A nanobody against an HxlR family transcriptional regulator

The site on this HxlR family transcriptional regulator from Bacteroidota posed a problem of mixed chemistry. Its helices presented aromatic and aliphatic side chains among acids, bases and amides, so a binder had to cover nonpolar surface without depriving the polar groups of partners. The structures described here were modeled, and every effect on binding is a prediction drawn from them, not a measurement.

Target sequence: MNYVIKPSFRSGCSVSTSLDLLGDKWSLLIIRDIFLHRNTFSQFLKESPEGIATNILTDRLKKLRAFGVIDFIQKSADKKIKSFYLTQKGIDLYPVLYGFHNWSIKHVDYEKHEVVENTLKANEGKSDTEIIQSAQEEYMNYRKDEFGF

Starting nanobody sequence: QVQLVESGGGLVQAGDSLRLSCAASGRRVNPVAMAWFRQAPGKEREFVAAISWSSGTTYYADSVRGRFTISKDNAKNTVNLRMNSLKSEDTAIYYCAAIYLLLFLNVKSSFGYQYWGQGTQVTVSS

This is the structural model for those sequences.
């Protein structure tokens, strides 16, 4: 049997393993969008500012679901529309997103004009732990309200 | 369950003032930021004003700067929009919005807002 058929990781390094799962341009942005209460294919396609292509979005949703990061339900009122949510595995990625956010704000000199000027300092005075916990709790409350679990 | 309830809309004449209020409930923690957006018939929803909860920093669309003032009442988790010198162009449904999670940094973009009110109509006649 060919080892290439099963999920294979390039090495035993945990960082490398994480990148094998999440290290494309889109996977973490889809997770971000779900934390921001976007749950449908149409919302990811039309509302996300980075402009993902339809075929890429389809592939990434399948990959994230296969790894157990996201799943979906189909509400009985509209069985054609999948409503995606983060599993606990997906919720546990918030610290990773927060790490990218903090590093980029500090070190990346990309389009500073509007992003920097409109950056909210609402978390001023809170520890990273408090910020991460609050965000994860907010999503879990939202998921309970919207999905029932 | 988070609820945002707007109040204070109505019919006024050009040049009048109006005050909108939005109360946030359903979470023990304060929002990170709250904002007003508006949508006129046949147009896209547009940013009006926002306020950061902890810092009190305010943000305004250019079209309302100097005429509108956003403020907050921490004790009541309420954001207010005082609208002075109203023009017919200000006619719209005004929506309250809130962020409880800060991963999208453009406070003027609707994409960053997680919760939305049902809206309150403001109509400015000449």
């Amino acid at each position: 049997m060919n080892y290439v058929i099963k999920p294979s990781f390039r090495s035993g390094c945990s960082v490398s393993t994480s990148l094998d799962l999440l290290g494309d341009k889109w996977s973490l942005l889809i997770i971000r969008d779900i934390f921001l209460h976007r749950n449908t294919f149409s919302q990811f396609l039309k509302e996300s500012p980075e402009g993902i292509a339809t075929n890429i979005l389809t592939d990434r949703l399948k990959k994230l679901r296969a790894f157990g990061v996201i799943d979906f339900i189909q509400k009985s009122a509209d069985k054609k529309i999948k409503s995606f949510y983060l599993t606990q595995k997906g919720i546990d990625l918030y610290p990773v997103l927060y790490g990218f956010h903090n590093w980029s704000i500090k070190h990346v000199d990309y389009e500073k004009h509007e992003v920097v000027e409109n950056t909210l300092k609402a978390n001023e005075g809170k520890s990273d732990t408090e910020i991460i916990q609050s965000a994860q709790e907010e999503y879990m409350n939202y998921r309970k309200d919207e999905f029932g679990f | 369950q988070v609820q945002l309830v707007e109040s204070g809309g109505g019919l006024v004449q050009a040049g009048d003032s109006l005050r909108l209020s939005c109360a946030a409930s359903g979470r023990r923690v304060n929002p990170v930021a709250m904002a007003w957006f508006r949508q006129a018939p046949g147009k896209e929803r547009e940013f009006v004003a926002a306020i950061s909860w902890s810092s009190g920093t305010t943000y305004y669309a250019d079209s309302v700067r100097g005429r509108f003032t956003i403020s907050k009442d921490n004790a009541k988790n309420t954001v207010n929009l005082r609208m002075n010198s109203l023009k017919s162009e200000d006619t719209a449904i005004y929506y309250c919005a809130a962020i409880y999670l800060l991963l999208f940094l453009n406070v003027k973009s609707s994409f960053g807002y997680q919760y939305w009110g049902q809206g309150t109509q403001v109509t400015v006649s000449s």

Residues are numbered sequentially along each chain, without an antibody numbering scheme. At the start, the binder's CDR3 loop laid L101 and L103 near target Y94, and F111 against target R32, D33, L36, R38 and E47 to P49. CDR2 met target residues T119 to A122, while R27 in CDR1 formed salt bridges with target E138 and D145. A script chose the substitutions, and each mutant was built on and compared with the reference, the best design up to that point.

The Y59L mutant, altered in CDR2, was predicted to bind more strongly than the starting design. The tyrosine had hydrogen-bonded to the backbone of target T119 and rested on L120, whereas leucine only grazed target N118. Binder L103 also gained contact with target R32. The local contacts did not explain the gain, though a smaller side chain may have let the loops settle better. This mutant became the reference.

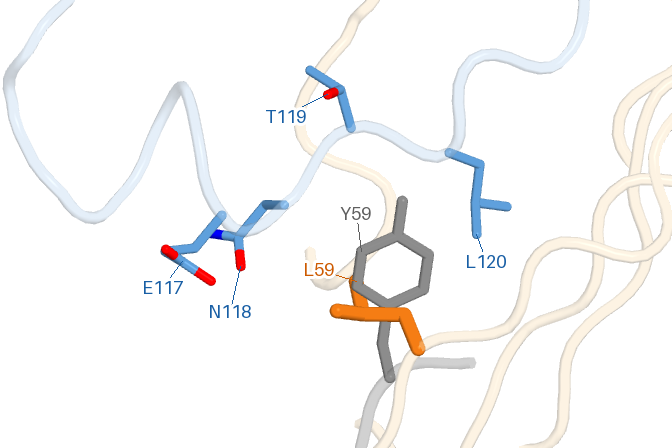
Y59L beside target E117, N118, T119 and L120, with the old side chain in gray, the new one in orange and target residues in blue. Only one of the repeated predictions is pictured each time, with dashes for its possible hydrogen bonds; the text goes by what most predictions agree on, which may be fewer bonds.

L101H+L103D, in CDR3, greatly weakened the predicted affinity. Binder L101 had lain against target F35, Y94 and A135, and L103 against R32, F35, L36, Y94 and L97. Their replacements kept none of this packing. Polar groups, especially a carboxylate, are costly to strip of water and probably suited this largely nonpolar patch poorly, although the two effects could not be separated.

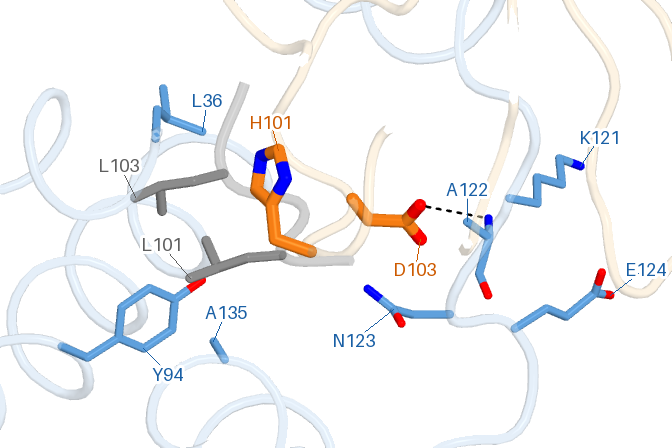
L101H+L103D with target L36, Y94, A135 and the stretch from K121 to E124.

The model estimated that S52D+L105R sharply diminished binding. In CDR2, aspartate made hydrogen bonds to the backbone of target K121 and A122, which serine had scarcely reached, but binder S54 lost its own bond to A122. In CDR3, arginine retained the leucine's contacts with target I105 and T119 and lost H101. Neither new charge found a salt bridge, so desolvation may have outweighed the added bonds.

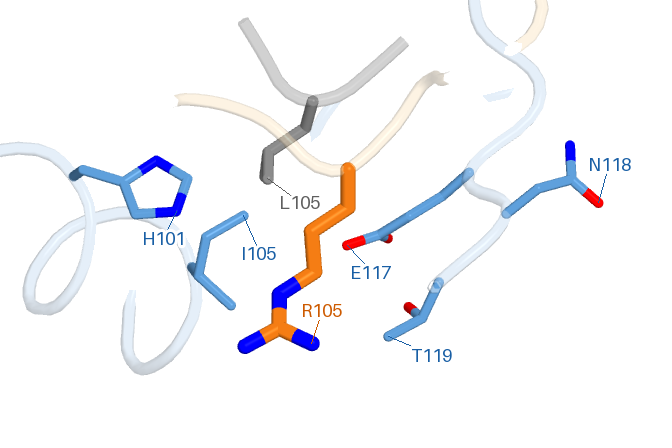
L105R near target H101, I105, E117, N118 and T119.

Following Y115W, at the end of CDR3, the modeled complex was less stable. Tryptophan preserved the tyrosine's packing on target H37 and its hydrogen bond to E138, and also reached Y142. However, binder R27 lost its salt bridges to target E138 and D145. The larger ring may have gained surface at the expense of these neighboring ion pairs.

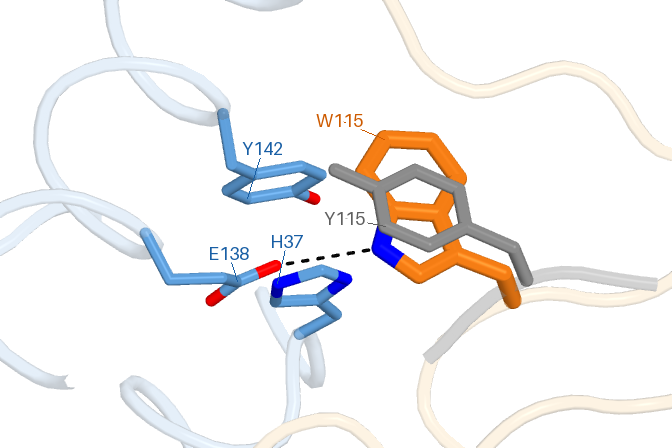
Y115W with target H37, E138 and Y142.

S52V+N106H produced about the same predicted binding as the reference. Valine packed against target N118 where serine had made only glancing contacts, and neither residue at binder position 106 held a steady contact. Elsewhere, binder L102 gained target A122 and I131, while binder L101 lost Y94 and L103 lost R32. The gains and losses appeared to cancel, and the pair was not kept.

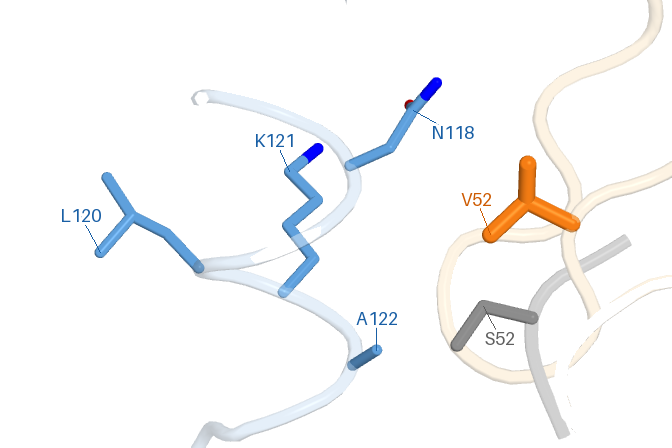
S52V beside target N118, L120, K121 and A122.

Judged against the reference, V32N+F104Y conferred no clear change in predicted binding. In CDR1, the valine's packing on target A122 gave way to a hydrogen bond from asparagine to N123. In CDR3, tyrosine lay on target P49 as phenylalanine had. One contact had been exchanged for another, the added hydroxyl found no evident use, and the reference stood.

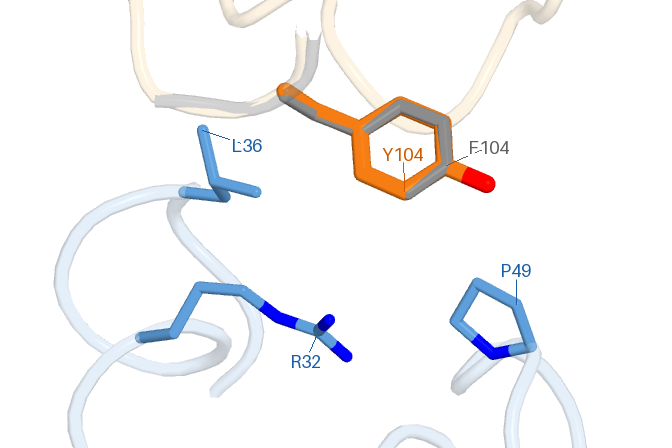
F104Y with target R32, L36 and P49.

The T57I mutant was computed to bind more weakly than the reference. This CDR2 threonine had just brushed target L120, and isoleucine packed against N118. Binder V107 and Y115 also added contacts, but binder R27 lost its salt bridge to target D145. That distant loss may have contributed, although the contacts offered no clear local cause.

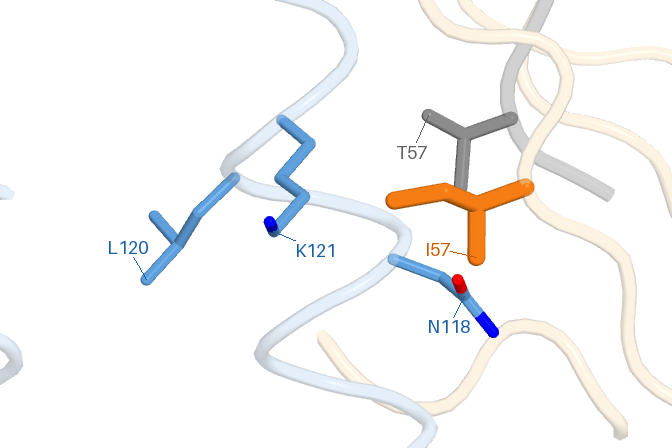
T57I near target N118, L120 and K121.

V107R lowered the predicted affinity by a wide margin. The CDR3 valine had packed on target L120, whereas arginine lay along N118 and formed a salt bridge with E114. Meanwhile binder V32, L103 and F104 lost their contacts with target A122, R32 and P49, respectively. An ion pair competes with water, and this one apparently could not repay the loss of compact nonpolar packing.

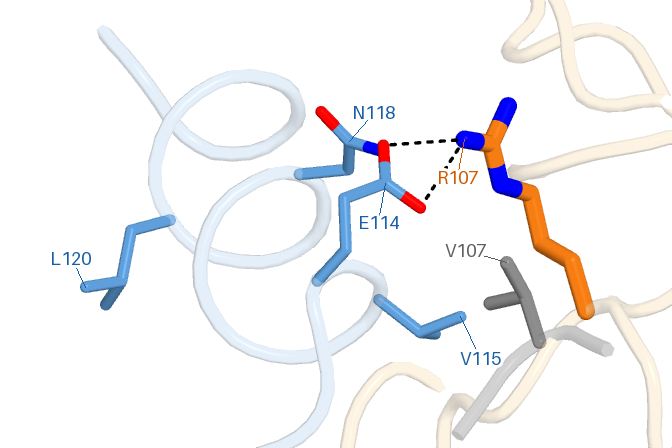
V107R with target E114, V115, N118 and L120.

By the model's estimate, V32A+L59F severely reduced binding. Alanine lost the valine's hold on target A122, while phenylalanine pressed on N118, which leucine had only skimmed. In CDR3, binder L103 moved from target R32 toward Y98 and H101. A penalty for an aromatic ring at binder position 59 would agree with the Y59L result, but the shortened side chain at 32 could also have been responsible.

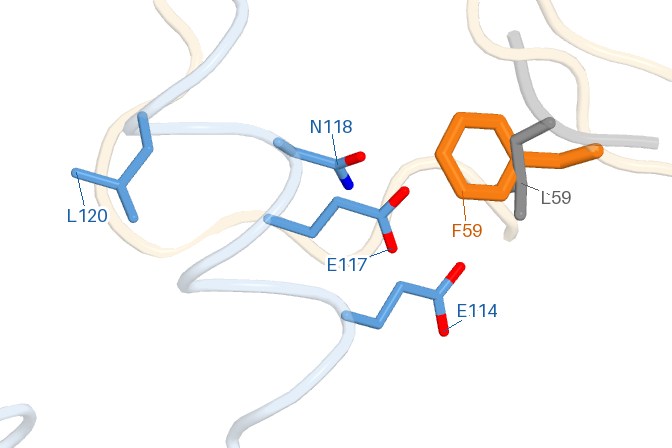
L59F beside target E114, E117, N118 and L120.

After L103Y, the complex was predicted to be far less stable. Leucine had fitted among target R32, F35, L36, Y94 and L97, but tyrosine lay against Y98 and H101 instead. Binder R27 also lost its salt bridge to target E138. The patch apparently demanded a particular shape, which a branched aliphatic side chain supplied and a longer, flat phenol did not.

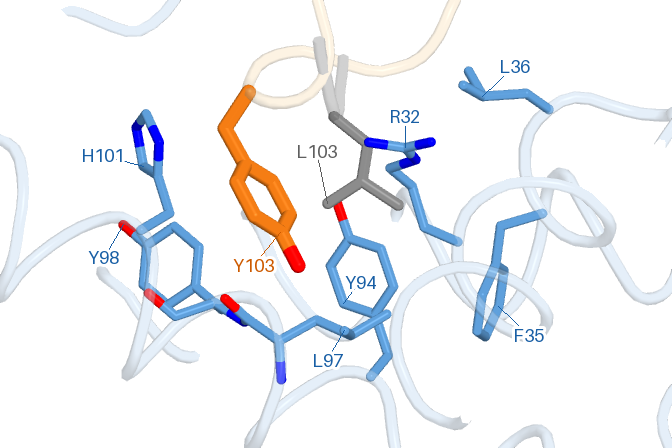
L103Y with target R32, F35, L36, Y94, L97, Y98 and H101.

S54A+F104I gave modeled binding roughly equivalent to that of the reference. Alanine could not make the serine's hydrogen bond to the backbone of target A122, and isoleucine touched target L36 where phenylalanine had touched P49. Unless the effects offset each other, neither that bond nor an aromatic ring at binder position 104 was essential. The pair was not retained.

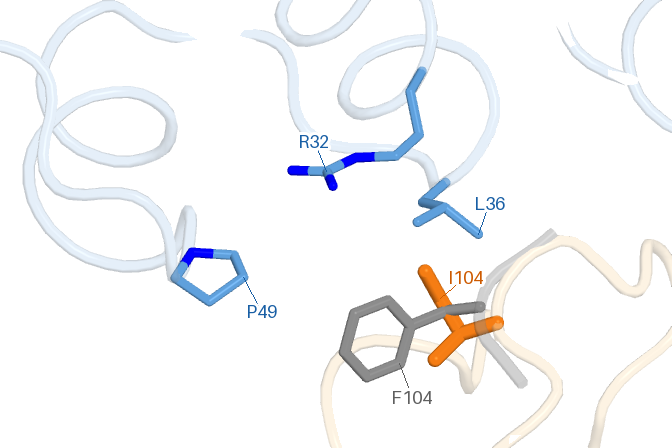
F104I near target R32, L36 and P49.

Relative to the reference, Y100L+L101I conferred improved predicted binding. Leucine at binder position 100 packed on target E138 as tyrosine had. Isoleucine at 101 kept target F35, Y94 and A135 and added E138 and Y139, although binder Y115 lost its hydrogen bond to E138. Branching nearer the backbone may have filled this patch better, but neither substitution was tested alone. Both entered the new reference, alongside Y59L.

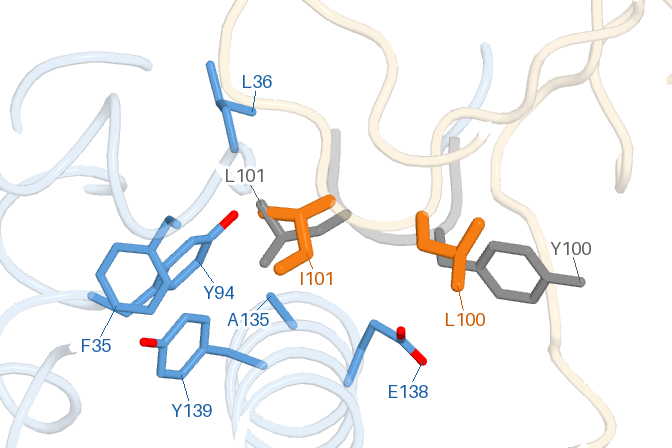
Y100L+L101I with target F35, L36, Y94, A135, E138 and Y139.

The L100R mutant was expected to bind more weakly than this reference. Arginine kept the leucine's packing on target E138 and added a salt bridge to it. Further along CDR3, binder L103 lost target L97, L105 lost H101, and F104 moved from P49 to Y98 and H101. Desolvating the charge or rearranging the loop may have cost more than the ion pair returned.

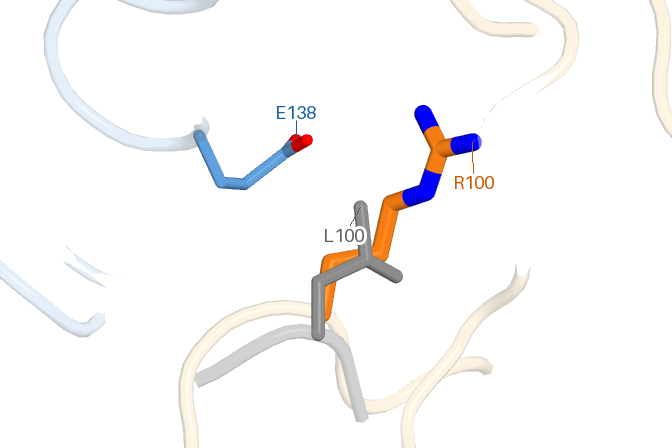
L100R beside target E138.

Y113I weakened the computed affinity. Both residues at this CDR3 position hydrogen-bonded to target R38 through the main chain, so the direct contact was unchanged. Yet binder I101 lost target E138 and Y139, and binder L105 lost target I105. The tyrosine may therefore have helped indirectly, by supporting the conformation of the loop.

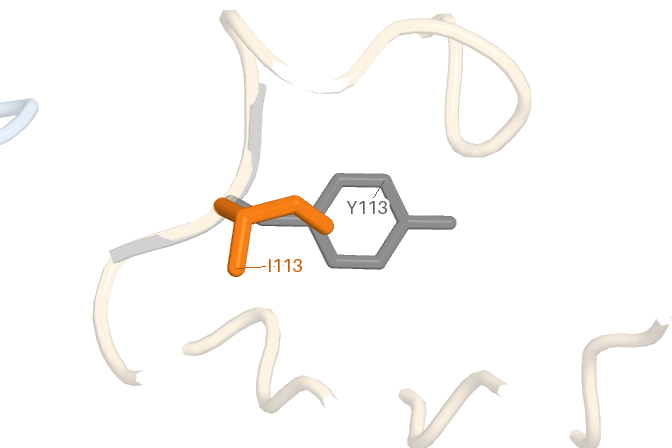
Y113I on the binder, with no target residue close enough to be drawn.

The model indicated that L59Y+F111T+G112D greatly diminished binding. The restored tyrosine hydrogen-bonded to target N118 and touched E114. Threonine kept the main-chain bond to target R38, but of the broad surface covered by binder F111 it packed only on E47. Aspartate, like the glycine before it, made little contact. The whole binder shifted, and its I101 lost target Y94 and Y139. Removing the ring at 111 was a plausible cause, though the substitution at 59 also reversed an earlier predicted gain.

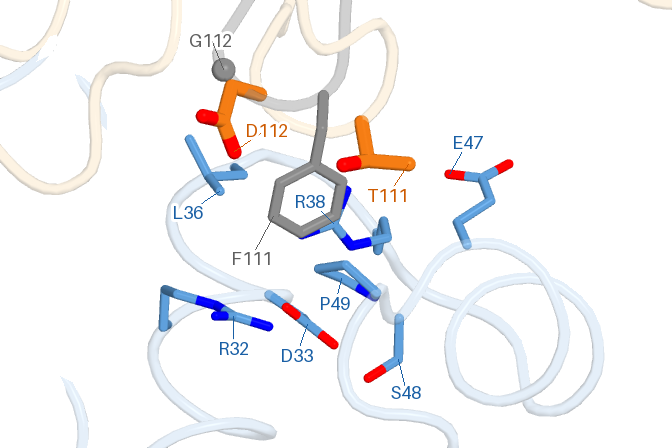
F111T+G112D with target R32, D33, L36, R38, E47, S48 and P49.

With L102P, the modeled complex was about as stable as the reference. Both leucine and proline made only marginal contact with target Y94 and N123, and binder V107 gained a main-chain hydrogen bond to target N118. The loop evidently tolerated proline's constraint, perhaps because the leucine had contributed little. The reference was unchanged.

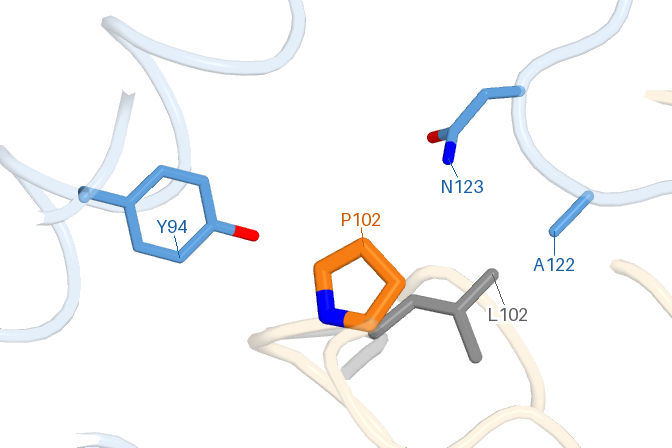
L102P near target Y94, A122 and N123.

S52L+L102W+F111Y produced tighter predicted binding than the reference. Leucine packed on target N118, K121 and A122, where serine had hardly engaged. Tryptophan at the previously underused position 102 lay against target N118, T119 and A122, hydrogen-bonding to T119 and, through its main chain, to Y94. Tyrosine kept most of the phenylalanine's packing and added a hydrogen bond to target D33. Some CDR3 contacts were lost, including that of binder L103 with target L97. Added coverage with satisfied polar groups probably explained the gain, but no single substitution could be credited. All three were kept.

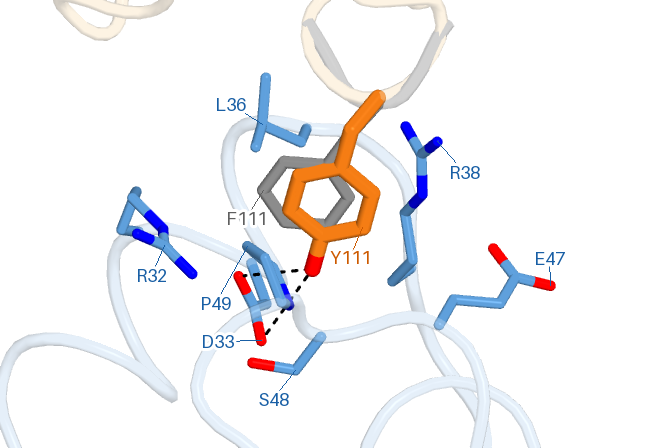
F111Y with target R32, D33, L36, R38, E47, S48 and P49.

This mutant, carrying S52L+Y59L+Y100L+L101I+L102W+F111Y, was the best design overall. Its interface was modeled with confidence, and it was predicted to bind far better than the starting nanobody.

Final sequence: QVQLVESGGGLVQAGDSLRLSCAASGRRVNPVAMAWFRQAPGKEREFVAAILWSSGTTLYADSVRGRFTISKDNAKNTVNLRMNSLKSEDTAIYYCAAILIWLFLNVKSSYGYQYWGQGTQVTVSS

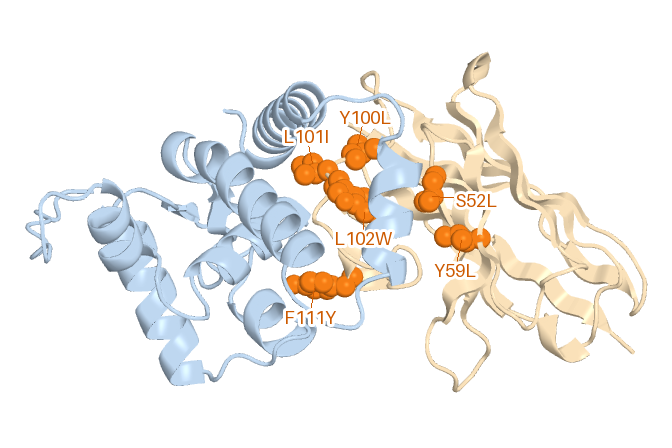
The final complex, with the target in pale blue, the binder in pale orange and side chains that differ from the start as orange spheres.

Taken together, the predictions favored an interface carried by CDR3, with isoleucine at binder position 101 and leucine at 103 fitted to the nonpolar patch around target F35 and Y94. They favored an aromatic ring at binder position 111, spread between target L36, R38 and P49 and, as tyrosine, bonded to D33. Leucine at 52 and tryptophan at 102 covered the target from N118 to A122, although their support came only in combination with that tyrosine. The preferred supporting residues on the binder were leucine at 59 and 100, valine at 107, threonine at 57 and tyrosine at 113 and 115, with R27 paired to target E138 and D145. Binder positions 54, 104 and 106 appeared more tolerant.

The predictions disfavored polar residues at 101 and 103 together, tyrosine at 103, and the mutants that returned an aromatic ring to 59 or removed it from 111. Every mutant that introduced a charged side chain was predicted to bind more weakly, even when a salt bridge formed. The modeled site was best served by well-fitted, uncharged side chains that added coverage while preserving the central packing and the existing ion pairs.